User: What surface of the target does this nanobody cover? The target is the mitochondrial 10 kDa heat shock protein from Cucujiformia.

Target: MAAAALPKVVAQFKKIAPLANRVLIKKADPITQTKGGIVLPDQTKTRIHRGTAIAVGPGGRNDNGQVIPMQVKPGDDVLLPDYGATKVELEKDEVYFIYRETEILATIPE

Starting nanobody: QVQLVESGGGLVQVGGSLRLSCVVSGSVSSRNLMGWYRQAPGKRREMVADISARGFPNYAGSVKGRFTISRDNAKKTSYLQMNNVKPEDTGVYYCRLLTPESYWGQGTQVTVSS

Reply: It covers strands bearing the target's Lys26, Arg50, Thr52, Asp77 and Ile108, plus loop residues such as Lys15 and Asp29. All structures and binding outcomes here are computed, not measured. Numbering is sequential along each chain, with no antibody scheme. Each trial modifies the template, the best design so far.

User: The binder's Asp50 in CDR2 forms a salt bridge with target Lys26. In CDR3, Leu98 packs on that lysine and Pro100 on Lys15. Assume D50K, L98T and P100D are introduced. Is binding predicted to drop?

Reply: Yes, it is predicted to drop sharply, and no reliable pose emerges. D50K probably sets like charges against each other, though any of the substitutions could contribute.

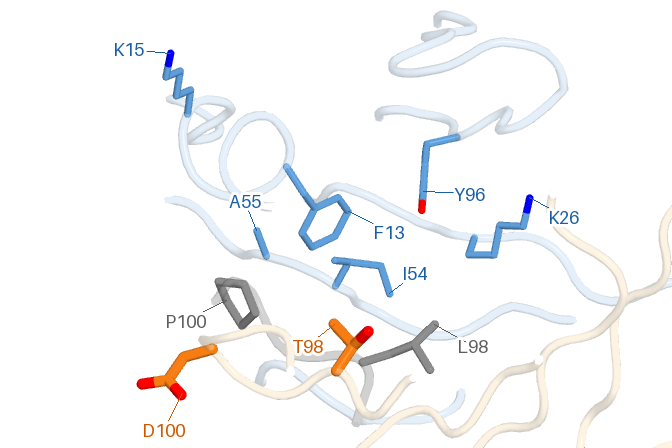
P100D and L98T near target Lys15, Lys26 and Ile54, with old side chains gray, new ones orange and target residues blue. Only one of the repeated predictions is pictured each time, with dashes for its possible hydrogen bonds; the text follows the consensus of the predictions, so the two can differ.

User: The binder's Leu33 in CDR1 rests on target Lys26 and Thr52. Its Asn58 in CDR2 touches Ala28 and hydrogen-bonds to the Asp29 backbone. Would L33Y with N58L hurt its grip?

Reply: Yes, predicted binding is far weaker, with no dependable placement. Tyrosine may be too bulky, and leucine's side chain cannot hydrogen-bond.

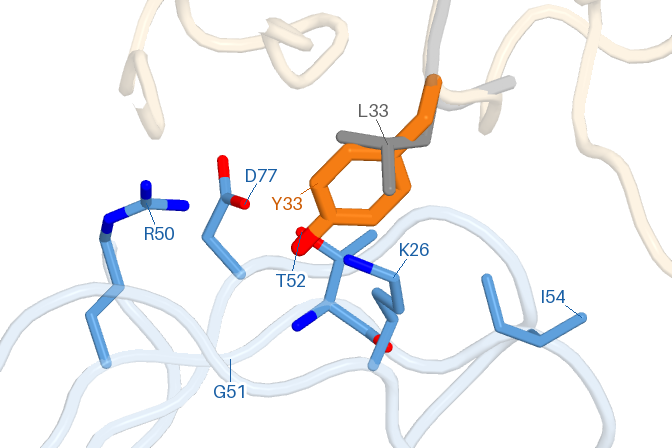
L33Y, overlaid on the template's pose, near target Lys26, Thr52 and Ile54.

User: What's the binding outcome of N32G, L33Y and P100E? The binder's Asn32 in CDR1 has no steady contact, Leu33 meets target Lys26 and Thr52, and Pro100 meets Lys15.

Reply: A large predicted reduction, again without a trustworthy pose. The recurrence of L33Y casts suspicion on its bulk without isolating it.

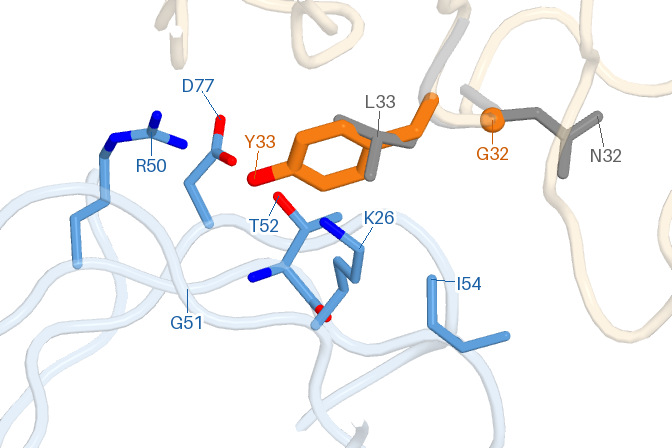
L33Y and N32G, overlaid on the template's pose, with target Lys26, Thr52 and Ile54.

User: The binder's Arg31 in CDR1 pairs with target Asp76, Pro57 in CDR2 makes a backbone hydrogen bond to Arg50, and Pro100 touches Lys15. Report the expected outcome of R31Y, P57S and P100K.

Reply: Likely impaired relative to the template. Tyr31 finds no steady partner, Ser57 only grazes target Arg50, and Lys100 rests on Ala55. New packing between binder Leu98 and target Tyr96 apparently cannot offset the lost polar bonds.

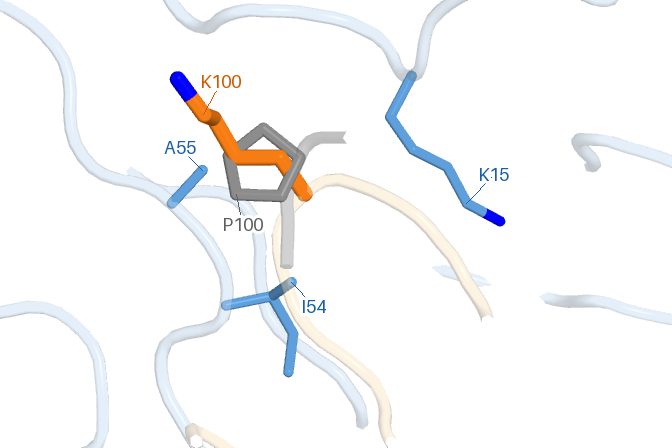
P100K with target Lys15, Ile54 and Ala55.

User: The binder's Leu33 lies against target Lys26 and Thr52, and Asp50 pairs with that lysine. Do L33E and D50N make it stickier?

Reply: No, it is predicted to be far less sticky, with no credible pose. Moving the negative charge to position 33 probably sacrifices both nonpolar packing and a well-placed salt bridge.

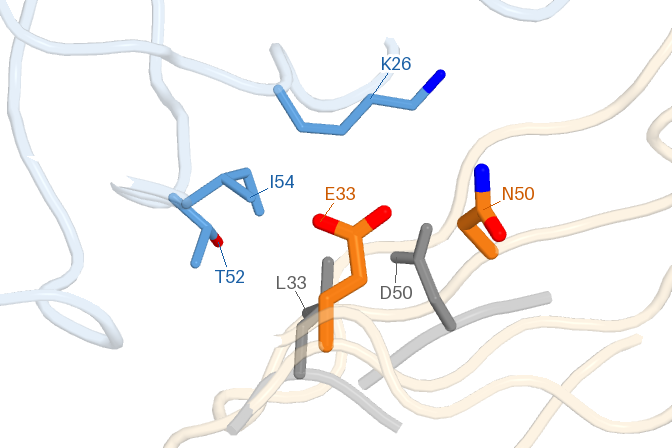
L33E and D50N with target Lys26, Thr52 and Ile54.

User: The binder's Ser52 in CDR2 hydrogen-bonds to target Asp77, and Glu101 in CDR3 forms a salt bridge with Lys15. With S52N and E101L, is binding predicted to drop?

Reply: Yes, it is predicted to drop. Asn52 merely brushes target Thr52 and Asp77, and Leu101 has no stable contact. The binder shifts, gaining packing on target Phe13, Ile54 and Glu94 but losing hydrogen bonds to Arg50 and Asp29. Serine's short reach may suit this spot better.

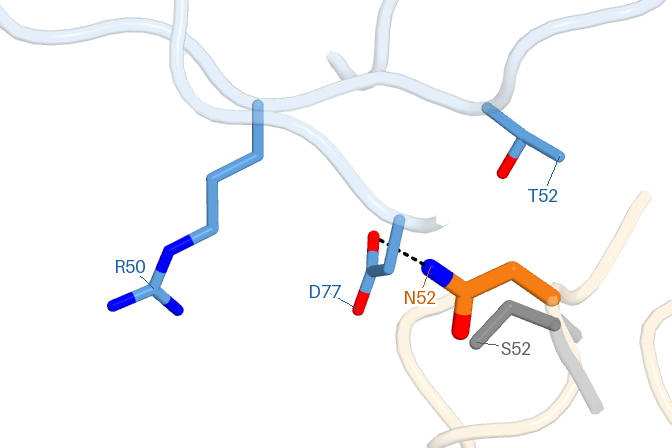
S52N with target Arg50, Thr52 and Asp77.

User: The binder's Arg54 in CDR2 leans on target Glu110, Pro57 bonds through its backbone to Arg50, and Leu98 packs on Lys26. Would R54P, P57L and L98A hurt its grip?

Reply: Yes, modelled binding weakens greatly, and the pose is uncertain. Moving a proline could distort CDR2, while alanine offers little packing surface.

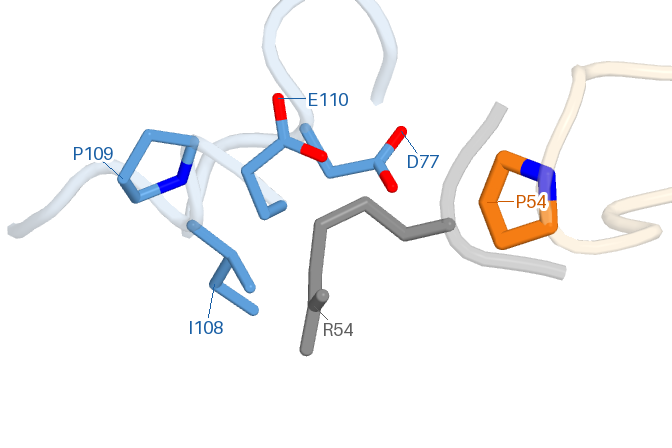
R54P with target Asp77, Ile108 and Glu110.

User: The binder's Ser52 bonds to target Asp77, Phe56 in CDR2 packs on Arg50, Asp77 and Ile108, and Leu98 touches Lys26. What's the outcome of S52D, F56Y and L98G?

Reply: A steep predicted reduction, with no reliable complex. Asp52 would plausibly repel target Asp77, and glycine removes a packing side chain. The tyrosine's own effect is unclear.

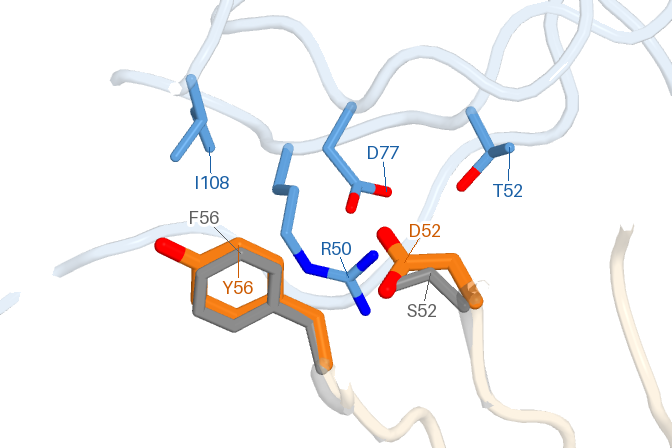
F56Y and S52D, overlaid on the template's pose, with target Arg50, Asp77 and Ile108.

User: The binder's Arg54 rests on target Glu110, while Asn58 touches Ala28 and bonds to the Asp29 backbone. Report the expected outcome of R54N with N58K.

Reply: Likely improved, and this becomes the template. Asn54 packs on target Asp77, hydrogen-bonds to it through backbone and side chain, and bonds to the Ile108 backbone. Lys58 packs on target Ala28 and Asp29, forming a salt bridge with the latter. The pose shifts: binder Pro57 trades its bond to target Arg50 for one to Asp29, which binder Tyr59 also engages. A compact amide and a complementary charge may both help.

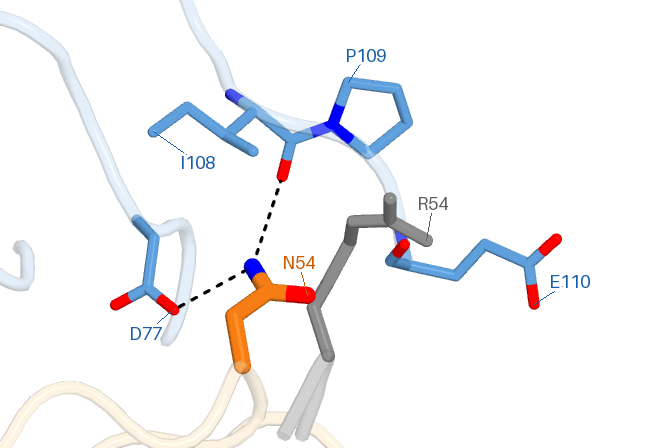
R54N with target Asp77, Ile108 and Glu110.

User: The binder's Leu33 now packs on target Lys26, Thr52 and Ile54, while Ala53 in CDR2 grazes Asp77. Do L33A and A53G make it stickier?

Reply: No, less sticky by prediction. Ala33 only skims target Thr52, Gly53 still grazes Asp77, and binder Arg31 loses its packing on Gly75. Alanine probably underfills leucine's space, though glycine may also loosen the loop.

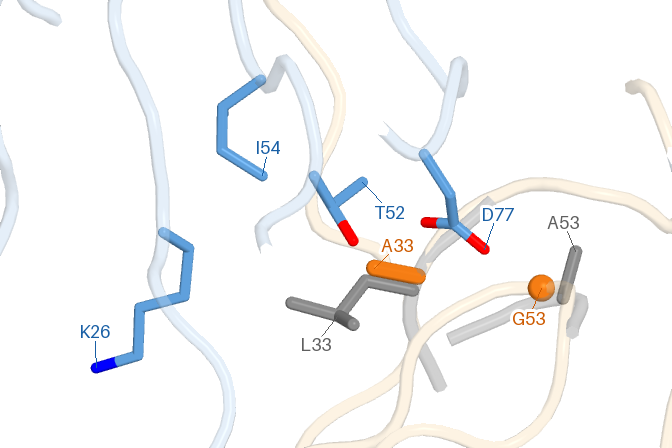
L33A and A53G with target Lys26, Thr52, Ile54 and Asp77.

User: The binder's Phe56 packs on target Arg50, Asp77 and Ile108, Lys58 touches Ala28 and pairs with Asp29, and Thr99 in CDR3 brushes Ile54. Assume F56K, K58N and T99I. Is binding predicted to drop?

Reply: Yes, it is predicted to drop. Ile99 packs on target Ile54, but Lys56 retains only Asp77, and Asn58 returns to its original contacts. The pose shifts, and binder Asn54 loses its bond to target Ile108. Losing the ring and the Asp29 salt bridge probably outweighs new charge pairs with target Glu110 and Asp93.

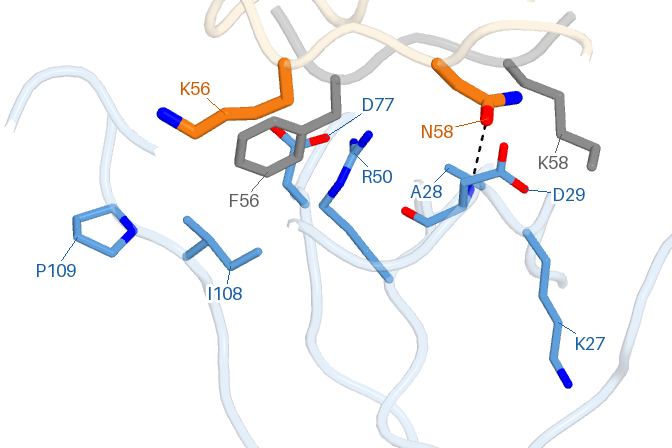
K58N and F56K with target Asp29, Arg50, Asp77 and Ile108.

User: The binder's Asn32 grazes target Gly75, and Arg96 in CDR3 forms a salt bridge with Glu94. Would N32D and R96S hurt its grip?

Reply: Yes, they are expected to weaken binding. Neither new residue holds a contact, and binder Leu98 and Pro100 lose their packing on target Ile54 and Pro74, respectively. The salt bridge may help position CDR3.

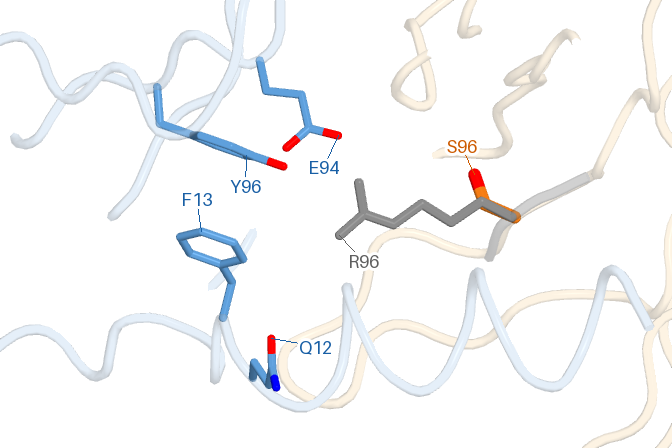
R96S with target Glu94 and Tyr96.

User: The binder's Asp50 pairs with target Lys26, Phe56 covers Arg50, Asp77 and Ile108, and Pro57 bonds backbone to backbone with Asp29. What's the outcome of D50S, F56T and P57N?

Reply: A large predicted reduction. Ser50 and Asn57 have no lasting contacts. Thr56 hydrogen-bonds to target Arg50 and Asp77, but binder Asn54 loses a bond to Asp77. The new bonds seem a poor trade for the lost salt bridge, aromatic packing and backbone bond.

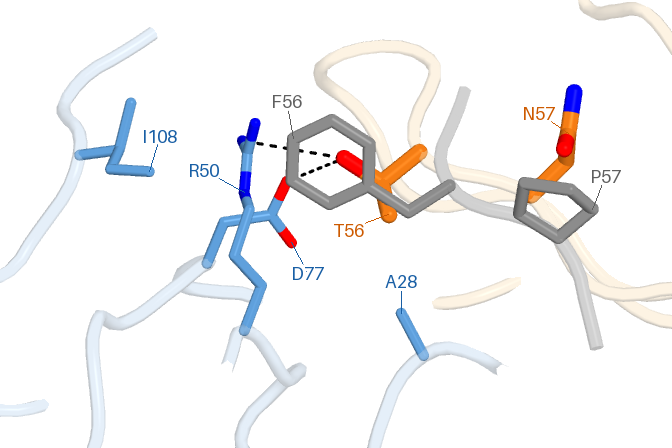
F56T and P57N with target Ala28, Arg50, Asp77 and Ile108.

User: The binder's Ser52 and Asn54 both hydrogen-bond to target Asp77, and Asn54 also reaches the Ile108 backbone. Report the expected outcome of S52H with N54I.

Reply: Likely severely impaired, with no convincing pose. Histidine may crowd the site, and isoleucine lacks the amide for those side-chain bonds.

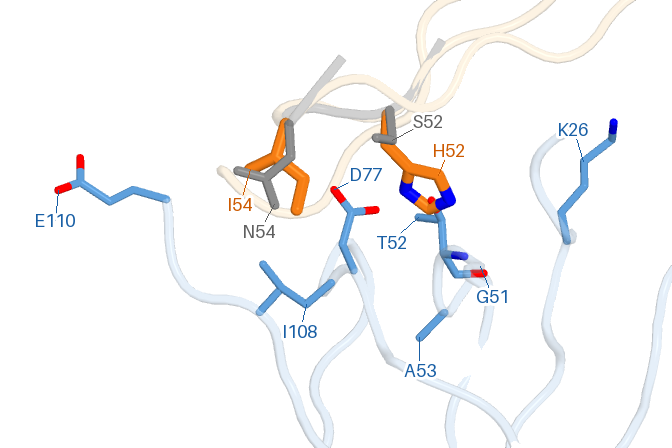
N54I and S52H, overlaid on the template's pose, with target Thr52, Asp77 and Ile108.

User: The binder's Asn32 grazes target Gly75, Thr99 brushes Ile54, and Pro100 packs on Pro74. Do N32A, T99L and P100G make it stickier?

Reply: Yes, it is predicted to be stickier, and becomes the template. Leu99 packs on target Ile54, Pro74 and Gly75, and Gly100 bonds backbone to backbone with Ile54. Ala32 has no steady contact, and binder Leu33 leaves target Thr52. Binder Arg31 gains a bond to the target's Gly75 backbone and salt bridges to Asp77 and Glu110. Leucine plausibly fills a nonpolar patch while glycine lets the backbone approach, but their contributions cannot be separated.

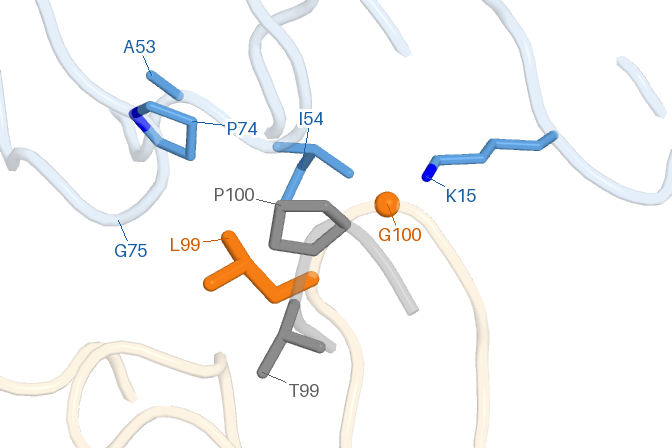
T99L and P100G with target Ile54, Pro74 and Gly75.

User: The binder's Asp50 pairs with target Lys26, and Leu99 packs on Ile54, Pro74 and Gly75. With D50S and L99M, is binding predicted to drop?

Reply: Yes, it is predicted to drop. Ser50 has no stable partner, and Met99 keeps only target Pro74. Binder Leu98 also loses target Lys26, and Arg31 its salt bridge to Asp77. The missing charge and methionine's poorer fit may both contribute.

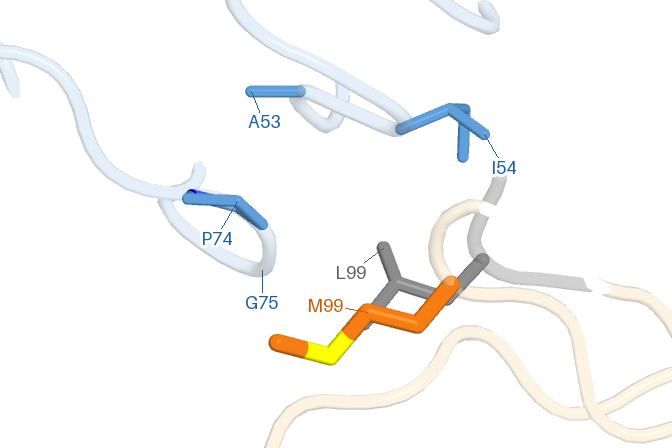
L99M with target Ile54, Pro74 and Gly75.

User: Which design is best overall, and what does this target want?

Reply: The best carries N32A, R54N, N58K, T99L and P100G. Its predicted binding is far better than the start's, with a confidently modelled interface.

Final nanobody: QVQLVESGGGLVQVGGSLRLSCVVSGSVSSRALMGWYRQAPGKRREMVADISANGFPKYAGSVKGRFTISRDNAKKTSYLQMNNVKPEDTGVYYCRLLLGESYWGQGTQVTVSS

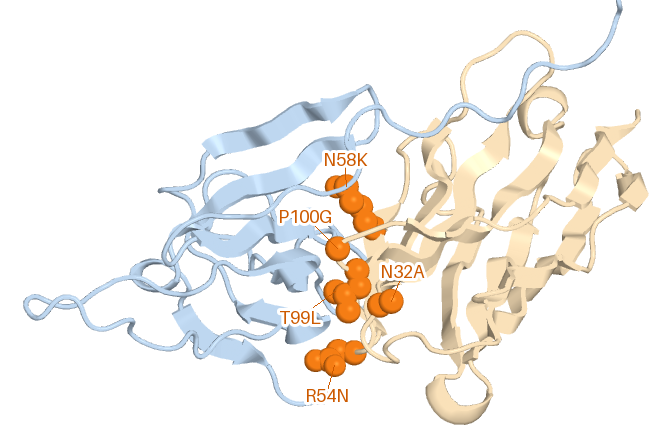
The whole final complex, target pale blue and binder pale orange, with side chains that differ from the start as orange spheres.

Substitutions always came in groups, so preferences at single positions are inferences. Around target Lys26, the predictions favor an acid at binder position 50 and leucines at 33 and 98. Target Asp77 suits the binder's small polar Ser52 and Asn54, with Phe56 packing across target Arg50 and Ile108.

They also favor positive binder residues facing target acids: Arg31 at Asp77 and Glu110, Lys58 and framework Lys64 at Asp29, and Arg96 at Glu94. Binder Pro57 adds a backbone bond to target Asp29, while Leu99 and Gly100 suit the patch around target Ile54 and Pro74.

On these predictions, avoid removing the binder's negative charge at 50, putting bulky, tiny or charged residues at 33, enlarging 52, shrinking 98, or giving up the amide at 54 or the ring at 56.